# Fitting a nanobody to a helical site on an aminopeptidase

How does a binder cover a surface where oily side chains lie beside charged ones? Burying hydrocarbon is usually favorable, but stripping water from a carboxylate is costly unless a polar partner takes its place. Our target, an M1 family aminopeptidase from Micrococcaceae, poses this problem across a group of helices.

The target sequence, which may be a single domain of the enzyme: MWLNEGWATYVEWLWAEHQGKATVAKQFTETVAELDGKNLWALDISNPGRDNLFAEQVYRRGAATLHALRARIGDAAFFAGAAEWLDRYANSSATTGDFEAVMEEASGQQLDAFFNDWLRKGDRPAMP

The starting nanobody (VHH): QVQLVESGGGLVQAGGSLRLSCAASGRTSNILLMGWFRQAPGKERESVAAITWSGDRTHYADSVKGRFTISRDNSKNTVYLQMNSLKPEDTAVYYCAAGVIDLSGGFILFLYWGQGTQVTVSS

Computed backbone of the complex, before any changes:
């Protein structure tokens, strides 16, 4: 859920920036501010409930997680990992763990704590 | 390594409708976004509509909201632009474009483009 919808939202941010509208950085900052203001960091978005009232905020948090990952591991590793993930899991269900493994392979970094902080921990993560 | 072919352009009277098609082939797994652009004579190319590959989210230029609809087929290999209530101002060459993650690991929002299809709206 968070992964597919987070990617869809992040692509929308990239598109808006290409059009000369809101930058990705601005949309990230606004998303963080909304999550802070609504106290929505407590949600575990890796496994949200079926009747989630804040579905759009979960999607935007997913996009923020992807952008924070991009900042953490750099553009080259981020996009190489994303291309590999899309190729490997095209038209199939992929878990958060599958994505994490691909991104660790691409970056050479351990990302368990990052994904725990951004998806599951229930506290505001450290900003990149 | 993605090929895009547009079809469905033509001449239509103001108030009429047309449906453009864009068939994608090649390595389509890395397409994240498909878009329609248009360029009228003497003007800059402008975005018209876009659709995300994975989430069916849509975006429209203000000038076409409520009149144009972008959609995809079930195979996700073809994107459509349904154009209703056409105006002479909609006269342009319409281009399909694809945003992809390329093999070098960069994101190129609109790397691949079709050849364009002419839409002419007579008053």
């Amino acid at each position: 859920m968070w992964l597919n919808e987070g990617w869809a939202t992040y692509v929308e941010w990239l598109w808006a920036e290409h059009q000369g509208k809101a930058t990705v950085a601005k949309q990230f900052t606004e998303t963080v501010a909304e999550l802070d203001g609504k106290n929505l960091w407590a949600l575990d978005i890796s496994n949200p409930g079926r009747d989630n009232l804040f579905a759009e905020q979960v999607y935007r948090r997913g996009a923020a997680t992807l952008h924070a990952l991009r900042a953490r591991i750099g553009d080259a590793a981020f996009f190489a990992g994303a291309a590999e993930w899309l190729d490997r899991y095209a038209n199939s269900s992929a878990t958060t763990g599958d994505f994490e493994a691909v991104m660790e392979e691409a970056s050479g970094q351990q990302l368990d704590a990052f994904f725990n902080d951004w998806l599951r921990k229930g506290d505001r993560p450290a900003m990149p | 390594q993605v090929q895009l072919v547009e079809s469905g352009g033509g001449l239509v009277q103001a108030g009429g409708s047309l449906r453009l098609s864009c068939a994608a082939s090649g390595r389509t797994s890395n397409i994240l976004l498909m878009g329609w652009f248009r360029q009228a004579p003497g003007k800059e190319r402008e975005s018209v509509a876009a659709i995300t590959w994975s989430g069916d989210r849509t975006h429209y230029a203000d000038s076409v909201k409520g009149r144009f609809t972008i959609s995809r087929d079930n195979s996700k290999n073809t994107v459509y632009l349904q154009m209703n209530s056409l105006k002479p101002e909609d006269t342009a060459v319409y281009y399909c474009a694809a945003g992809v993650i390329d093999l070098s690991g960069g994101f190129i929002l609109f790397l691949y483009w079709g050849q364009g299809t002419q839409v002419t709206v007579s008053s």

All structures and binding effects here are model predictions, and experiments might show something different. Residues are numbered sequentially along each chain, without an antibody numbering scheme.

The site includes the target's nonpolar Val11, Leu14, Trp15 and Phe79 and its acidic Glu5, Glu12 and Asp87. The nanobody meets it mainly through three loops, CDR1, CDR2 and CDR3. Each round mutates the best nanobody so far, called the parent sequence, and is judged against it.

## Round 1: T52I

The binder's Thr52, in CDR2, only grazes the target's Ala8, Val11 and Glu12. What happens when it becomes isoleucine?

Predicted binding is improved, and T52I joins the parent sequence. Ile52 packs against those same residues, probably because a larger, wholly nonpolar side chain fills the space better.

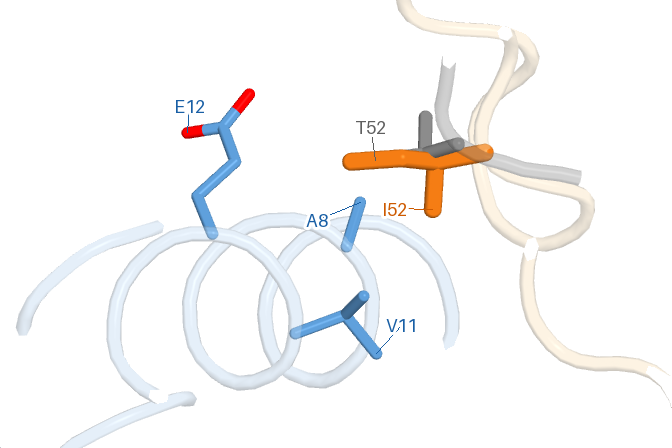
T52I beside target Ala8, Val11 and Glu12, with the old side chain gray, the new one orange and target residues blue. Dashes in these pictures mark polar contacts in a single prediction; the discussion ignores those that don't recur across predictions.

## Round 2: R57T

Arg57 in CDR2 forms salt bridges with target Glu5 and Glu12, hydrogen-bonds to Thr9 and the Glu5 backbone, and lies against Ala8. How does threonine fare here?

The calculation strongly disfavors it, and the parent stays. No reliable bound arrangement emerges. Short and neutral, threonine presumably cannot span the two acids or balance their charge.

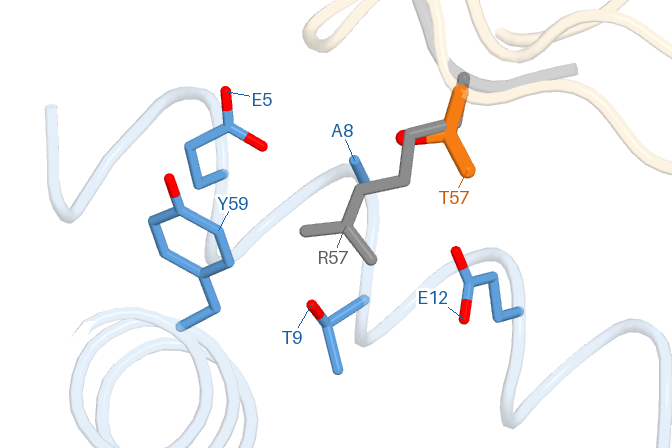
R57T with target Glu5, Ala8, Thr9 and Glu12.

## Round 3: S54E

Ser54 in CDR2 hydrogen-bonds to the backbone of target Asn4 and rests on Ala8. What does glutamate do in its place?

Predicted binding is essentially unchanged, so serine remains. Glu54 merely brushes those residues, which suggests that the lost hydrogen bond is worth little.

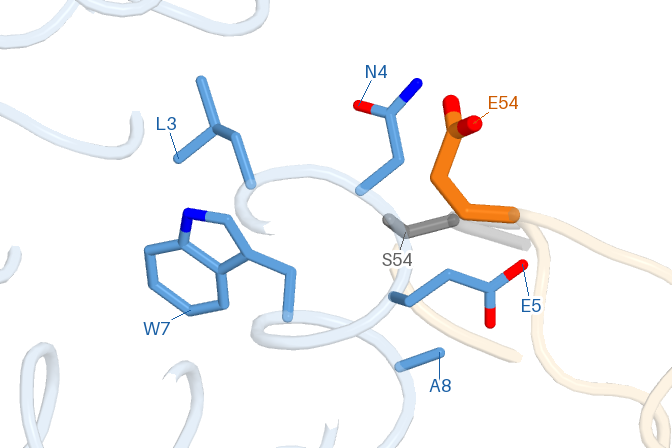
S54E near target Asn4, Glu5 and Ala8.

## Round 4: I101R

In CDR3, Ile101 sits against the target's Phe79, Ala82 and Ala83. What if it becomes a long, positively charged arginine?

The modelled interaction gets weaker, and the mutation is dropped. Arg101 finds no lasting contact, and the binder's Arg57 loses its backbone hydrogen bond. This nonpolar patch probably offers nothing to repay the cost of burying a charge.

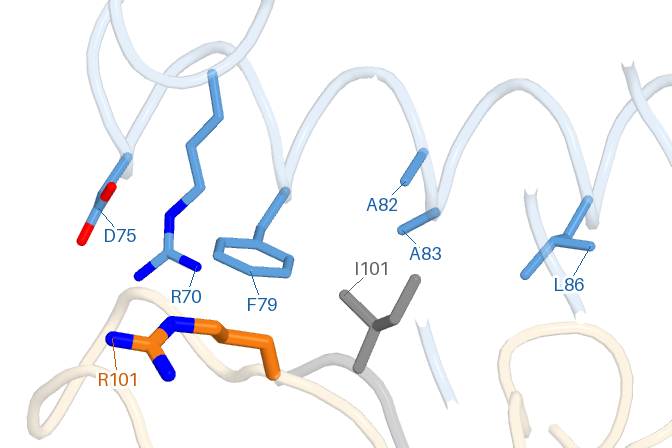
I101R with target Phe79, Ala82, Ala83 and Leu86.

## Round 5: S54G and G105S

The binder's Ser54 bonds to the backbone of target Asn4, while Gly105 in CDR3 just reaches target Ala76. What comes of swapping serine and glycine between these positions?

The calculation has no clear preference, and the parent stands. Neither new residue keeps steady contact with the target. Again the Ser54 hydrogen bond looks dispensable, though paired mutations can mask each other.

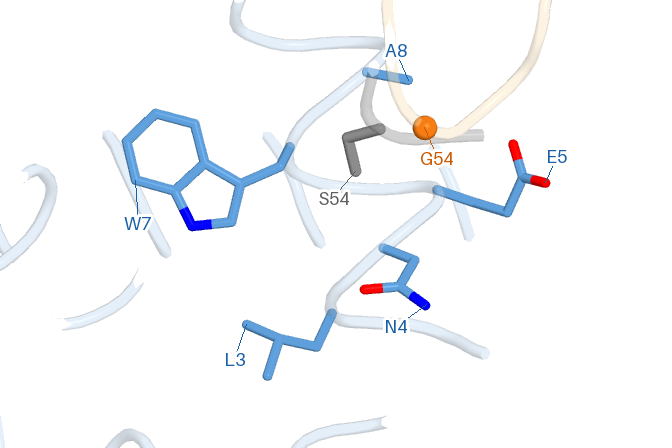
S54G near target Asn4, Glu5 and Ala8.

## Round 6: R57I

Besides pairing with target Glu5 and Glu12, the binder's Arg57 lays its side chain along target Ala8 and Thr9. How does a purely hydrocarbon isoleucine compare?

Predicted binding is sharply reduced, so arginine is retained. The model cannot place the nanobody with confidence. Nonpolar bulk seems a poor substitute for arginine's reach, charge and hydrogen bonds.

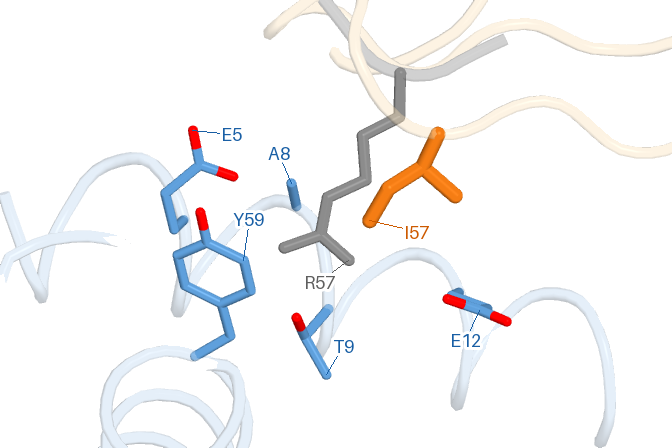
R57I with target Glu5, Ala8, Thr9 and Glu12.

## Round 7: I52N

The binder's Ile52 lies on target Ala8, Val11 and Glu12. What should we expect from asparagine, similar in size but polar?

It is predicted to weaken binding greatly and is discarded. There is no dependable pose to inspect, but a plausible reason is that an amide facing alanine and valine gives up water without gaining good hydrogen bonds.

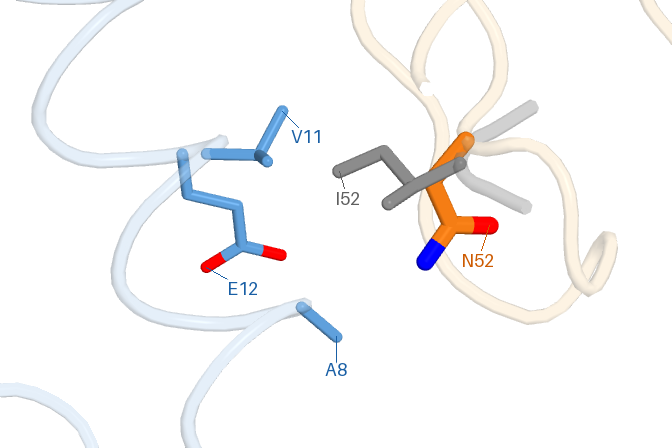
I52N beside target Ala8, Val11 and Glu12.

## Round 8: R57I and G105L

Now isoleucine replaces the binder's Arg57, partner to target Glu5 and Glu12, while leucine replaces its Gly105, which skims target Ala76. How does the combination fare?

It is heavily disfavored by the calculation, and neither mutation is kept. No convincing complex forms in the model. R57I alone has a similar effect, so we learn only that Leu105 does not rescue it.

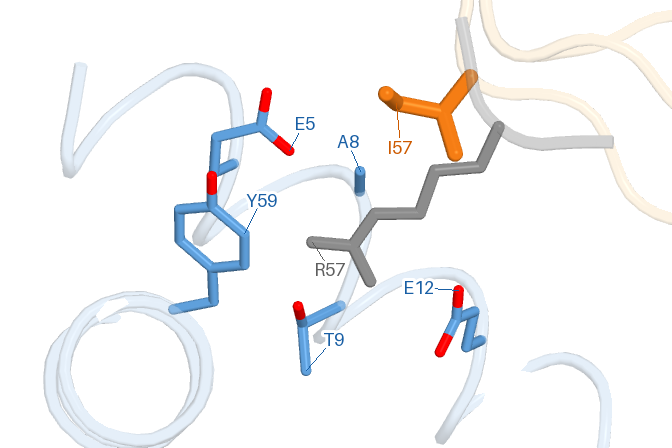
R57I, one of the paired mutations, with target Glu5, Thr9 and Glu12.

## Round 9: N30R and L103D

Asn30 in CDR1 lightly touches target Ala83 and Asp87, and Leu103 in CDR3 leans on that same alanine. What happens when the first becomes positive and the second negative?

The modelled interaction gets stronger, and both mutations enter the parent sequence. Arg30 packs against target Ala83 and Asp87 and forms a salt bridge with the aspartate. Asp103 has no stable contact, while the binder's Ile101 now reaches target Leu86. The salt bridge is an attractive explanation, but this round cannot separate the mutations.

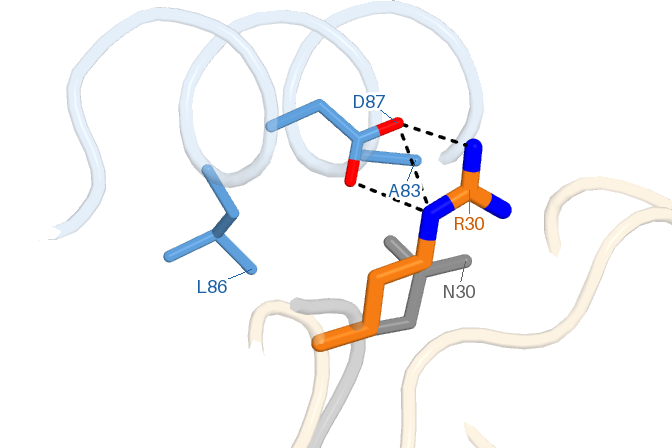
N30R with target Ala83, Leu86 and Asp87.

## Round 10: I52V

The binder's Ile52 still covers target Ala8, Val11 and Glu12. What does trimming one carbon to make valine do?

Predicted binding is about the same, and isoleucine stays. Val52 keeps the alanine and valine contacts but lets go of the glutamate. Taken with threonine and asparagine, this suggests that nonpolar character matters more here than exact length.

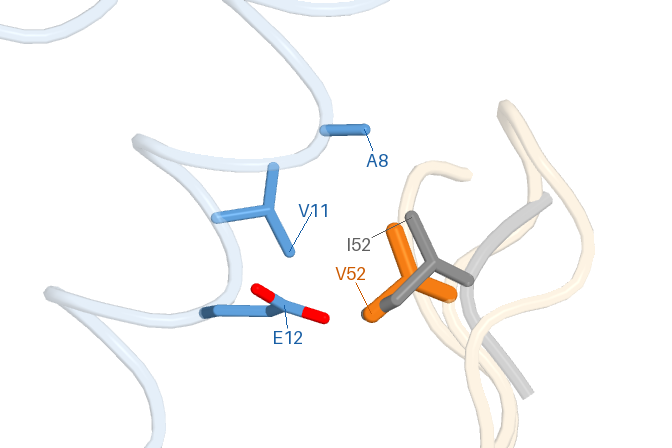
I52V beside target Ala8, Val11 and Glu12.

## Round 11: S29V and R30K

In CDR1, Ser29 hydrogen-bonds to target Asp87, and Arg30 pairs with its charge. What follows when they become valine and lysine?

The modelled interaction gets much weaker, so the parent is kept. Lys30 preserves the salt bridge and packing, but Val29 makes no steady contact. The binder's Leu32 also loses target Val11, and its Ile101 loses target Leu86. The missing hydroxyl may be responsible, although neither mutation is tested alone.

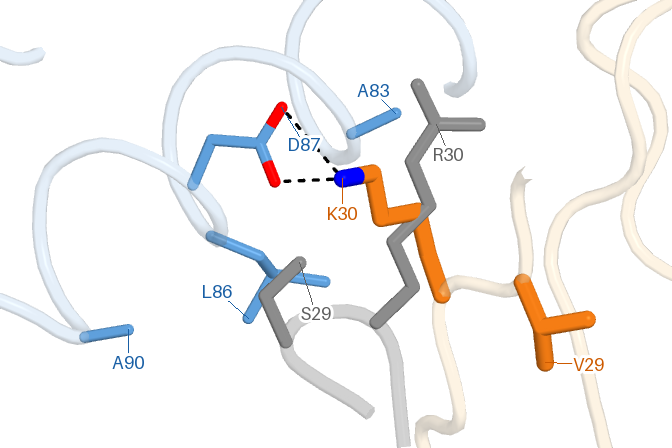
S29V and R30K with target Ala83, Leu86 and Asp87.

## Round 12: G99F

Gly99 in CDR3 has no side chain and no consistent contact with the target. What happens with a bulky phenylalanine there?

Predicted binding is greatly improved, and G99F is carried forward. The ring settles against target Leu14, Trp15 and His18, probably filling space that glycine leaves open. Other packing adjusts: for example, the binder's Phe37 gains contact with target Trp15 as its Ala50 loses it, and its Leu32 trades target Leu86 for Trp7.

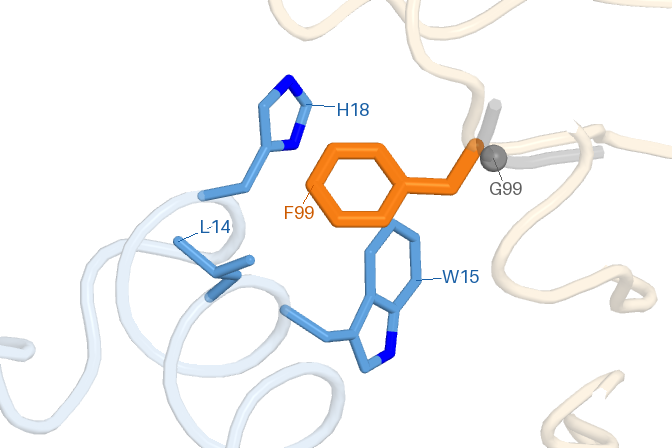
G99F with target Leu14, Trp15 and His18.

## Round 13: F107D

Phe107 in CDR3 now rests on target Phe79, Ala80 and Ala83. What is the effect of exchanging its ring for a small, charged aspartate?

The modelled interaction hardly changes, and the parent remains. Asp107 holds no contact, but the binder's Ile108 picks up target Asp75 and Phe79, and its Ile101 reaches target Trp7. The loop appears to compensate with other side chains.

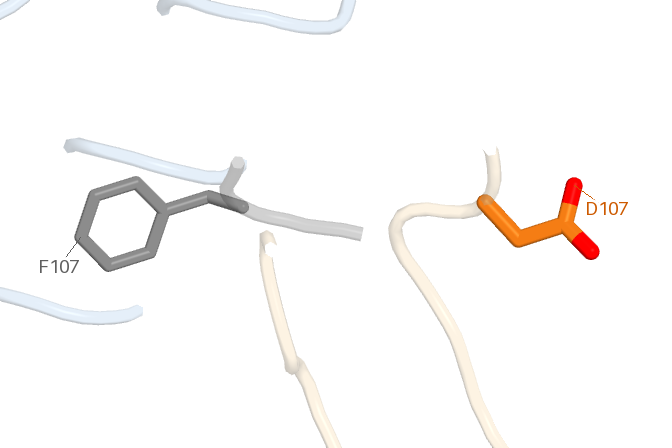
F107D, with the old binder laid onto the new pose and no target residue close enough to draw.

## Round 14: I108Y

In the parent sequence, Ile108 makes no lasting contact with the target. How does tyrosine do?

Predicted binding stays roughly level, and the mutation is not adopted. Tyr108 lies against target Asp75, Ala76 and Phe79, but the binder's Phe107 gives up target Phe79 and Ala80. The neighbors seem to compete for one surface, so gains and losses may cancel.

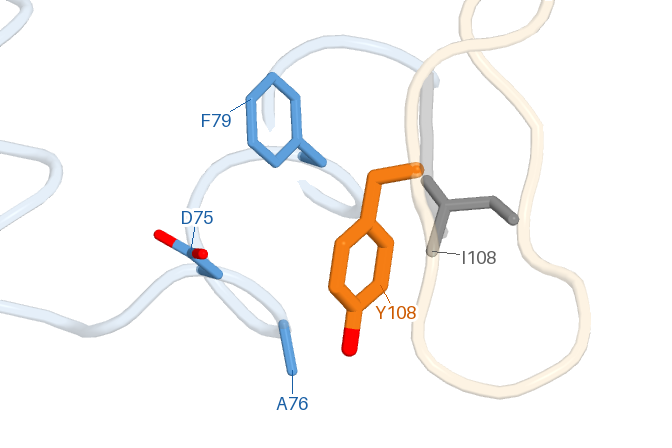
I108Y with target Asp75, Ala76 and Phe79.

## Round 15: R57L

The binder's Arg57 still links target Glu5, Thr9 and Glu12. With Phe99 now in the parent sequence, what does leucine do at position 57?

It is predicted to weaken binding severely and is rejected. The nanobody shifts on the target, and Leu57 meets target Asn4 instead. As with threonine and isoleucine, the likely cause is the loss of the charged, hydrogen-bonded network.

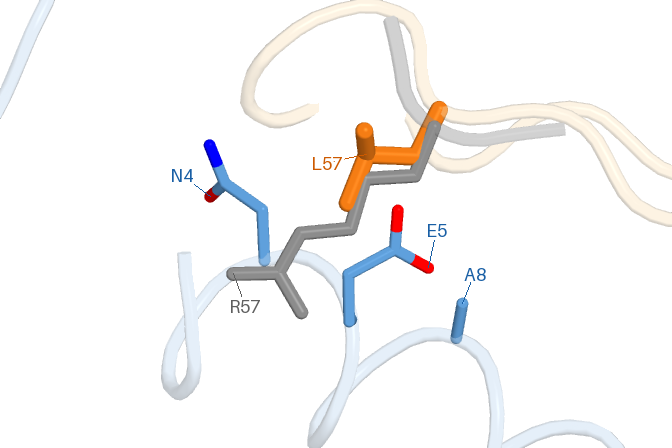
R57L near target Asn4, Glu5 and Ala8, with the old binder laid onto the new pose.

## Round 16: D103L

The binder's Asp103 has no steady partner on the target. What if it reverts to the original leucine?

The calculation rates the two about equally, so aspartate stays. Leu103 covers target Phe79 and Ala80 while the binder's Phe107 loses its packing, apparently another exchange. This points to N30R as the source of the gain in round 9, though the parent has since acquired Phe99.

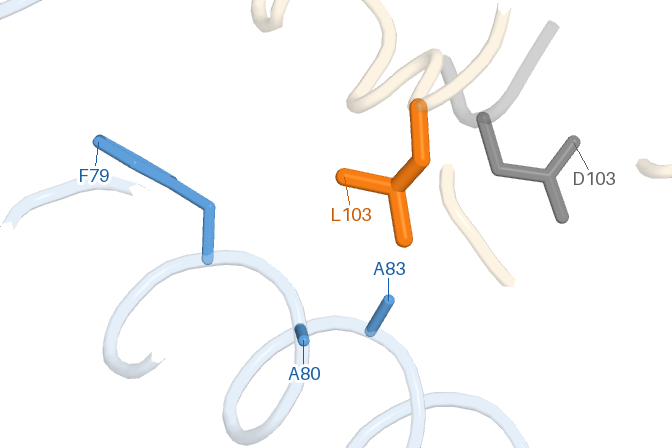
D103L with target Phe79, Ala80 and Ala83.

## Round 17: L109E

Leu109 in CDR3 packs against the target's Leu14 and Phe79. How does glutamate fare there?

Predicted binding is reduced, and leucine is retained. Glu109 only skims target Leu14 and His18, and the binder's Phe107 trades target Ala80 and Ala83 for Asp75. A carboxylate is probably ill suited to the oily surface that leucine covers.

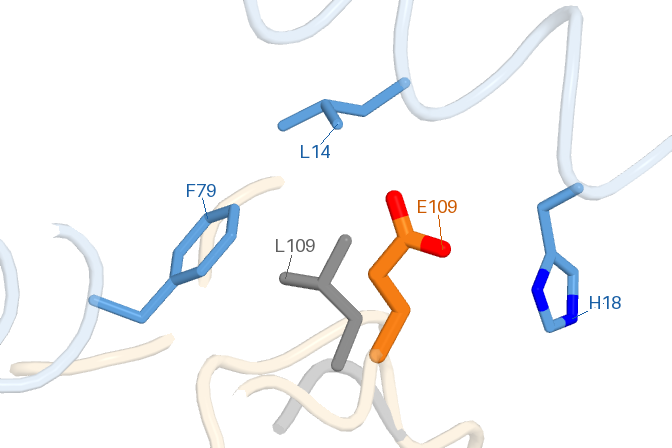
L109E with target Leu14, His18 and Phe79.

## Round 18: D103L and I108Y

Neither Asp103 nor Ile108 of the parent sequence steadily engages the target. What happens when leucine and tyrosine arrive together?

Predicted binding is effectively unchanged, and the parent stands. Leu103 contacts target Phe79 and Ala80, and Tyr108 contacts target Asp75, Ala76 and Phe79. The binder's Phe107 again loses its hold, so the packing seems to be redistributed with little net gain.

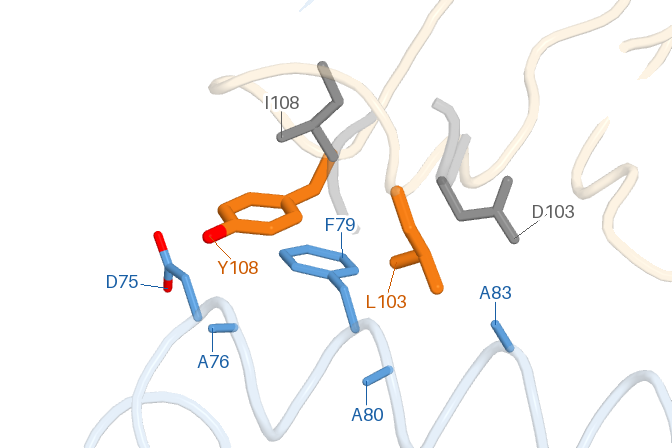
D103L and I108Y with target Asp75, Ala76, Phe79, Ala80 and Ala83.

## What does this target want from a binder?

The best design is the one from round 12, carrying N30R, T52I, G99F and L103D. The calculation strongly favors it over the start and models its interface with confidence.

Its sequence: QVQLVESGGGLVQAGGSLRLSCAASGRTSRILLMGWFRQAPGKERESVAAIIWSGDRTHYADSVKGRFTISRDNSKNTVYLQMNSLKPEDTAVYYCAAFVIDDSGGFILFLYWGQGTQVTVSS

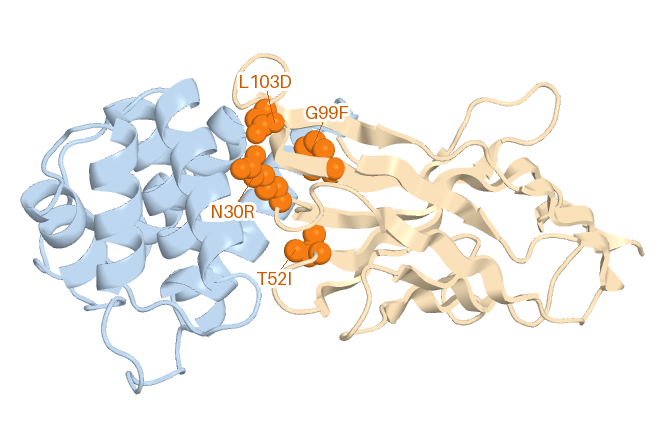
The final complex, with the target pale blue, the binder pale orange and side chains that differ from the start as orange spheres.

The predictions favor polar partners for the target's acids. The binder's Arg57 serves target Glu5 and Glu12, with its His59 also bonding to the latter, while its Ser29 and Arg30 serve target Asp87.

For the nonpolar surface, they favor an aromatic ring at binder position 99 against target Leu14, Trp15 and His18, and isoleucine or valine at binder position 52 against target Ala8 and Val11. The binder's aliphatic Ile101 and Leu109 suit the surface around target Phe79. Binder positions 54, 103, 107 and 108 tolerate the changes tried, and new contacts at 103 or 108 tend to displace existing ones.

The predictions argue against replacing the binder's Arg57 with a shorter neutral residue, putting an amide at 52, placing charge at 101 or 109, or changing Ser29 and Arg30 together to valine and lysine.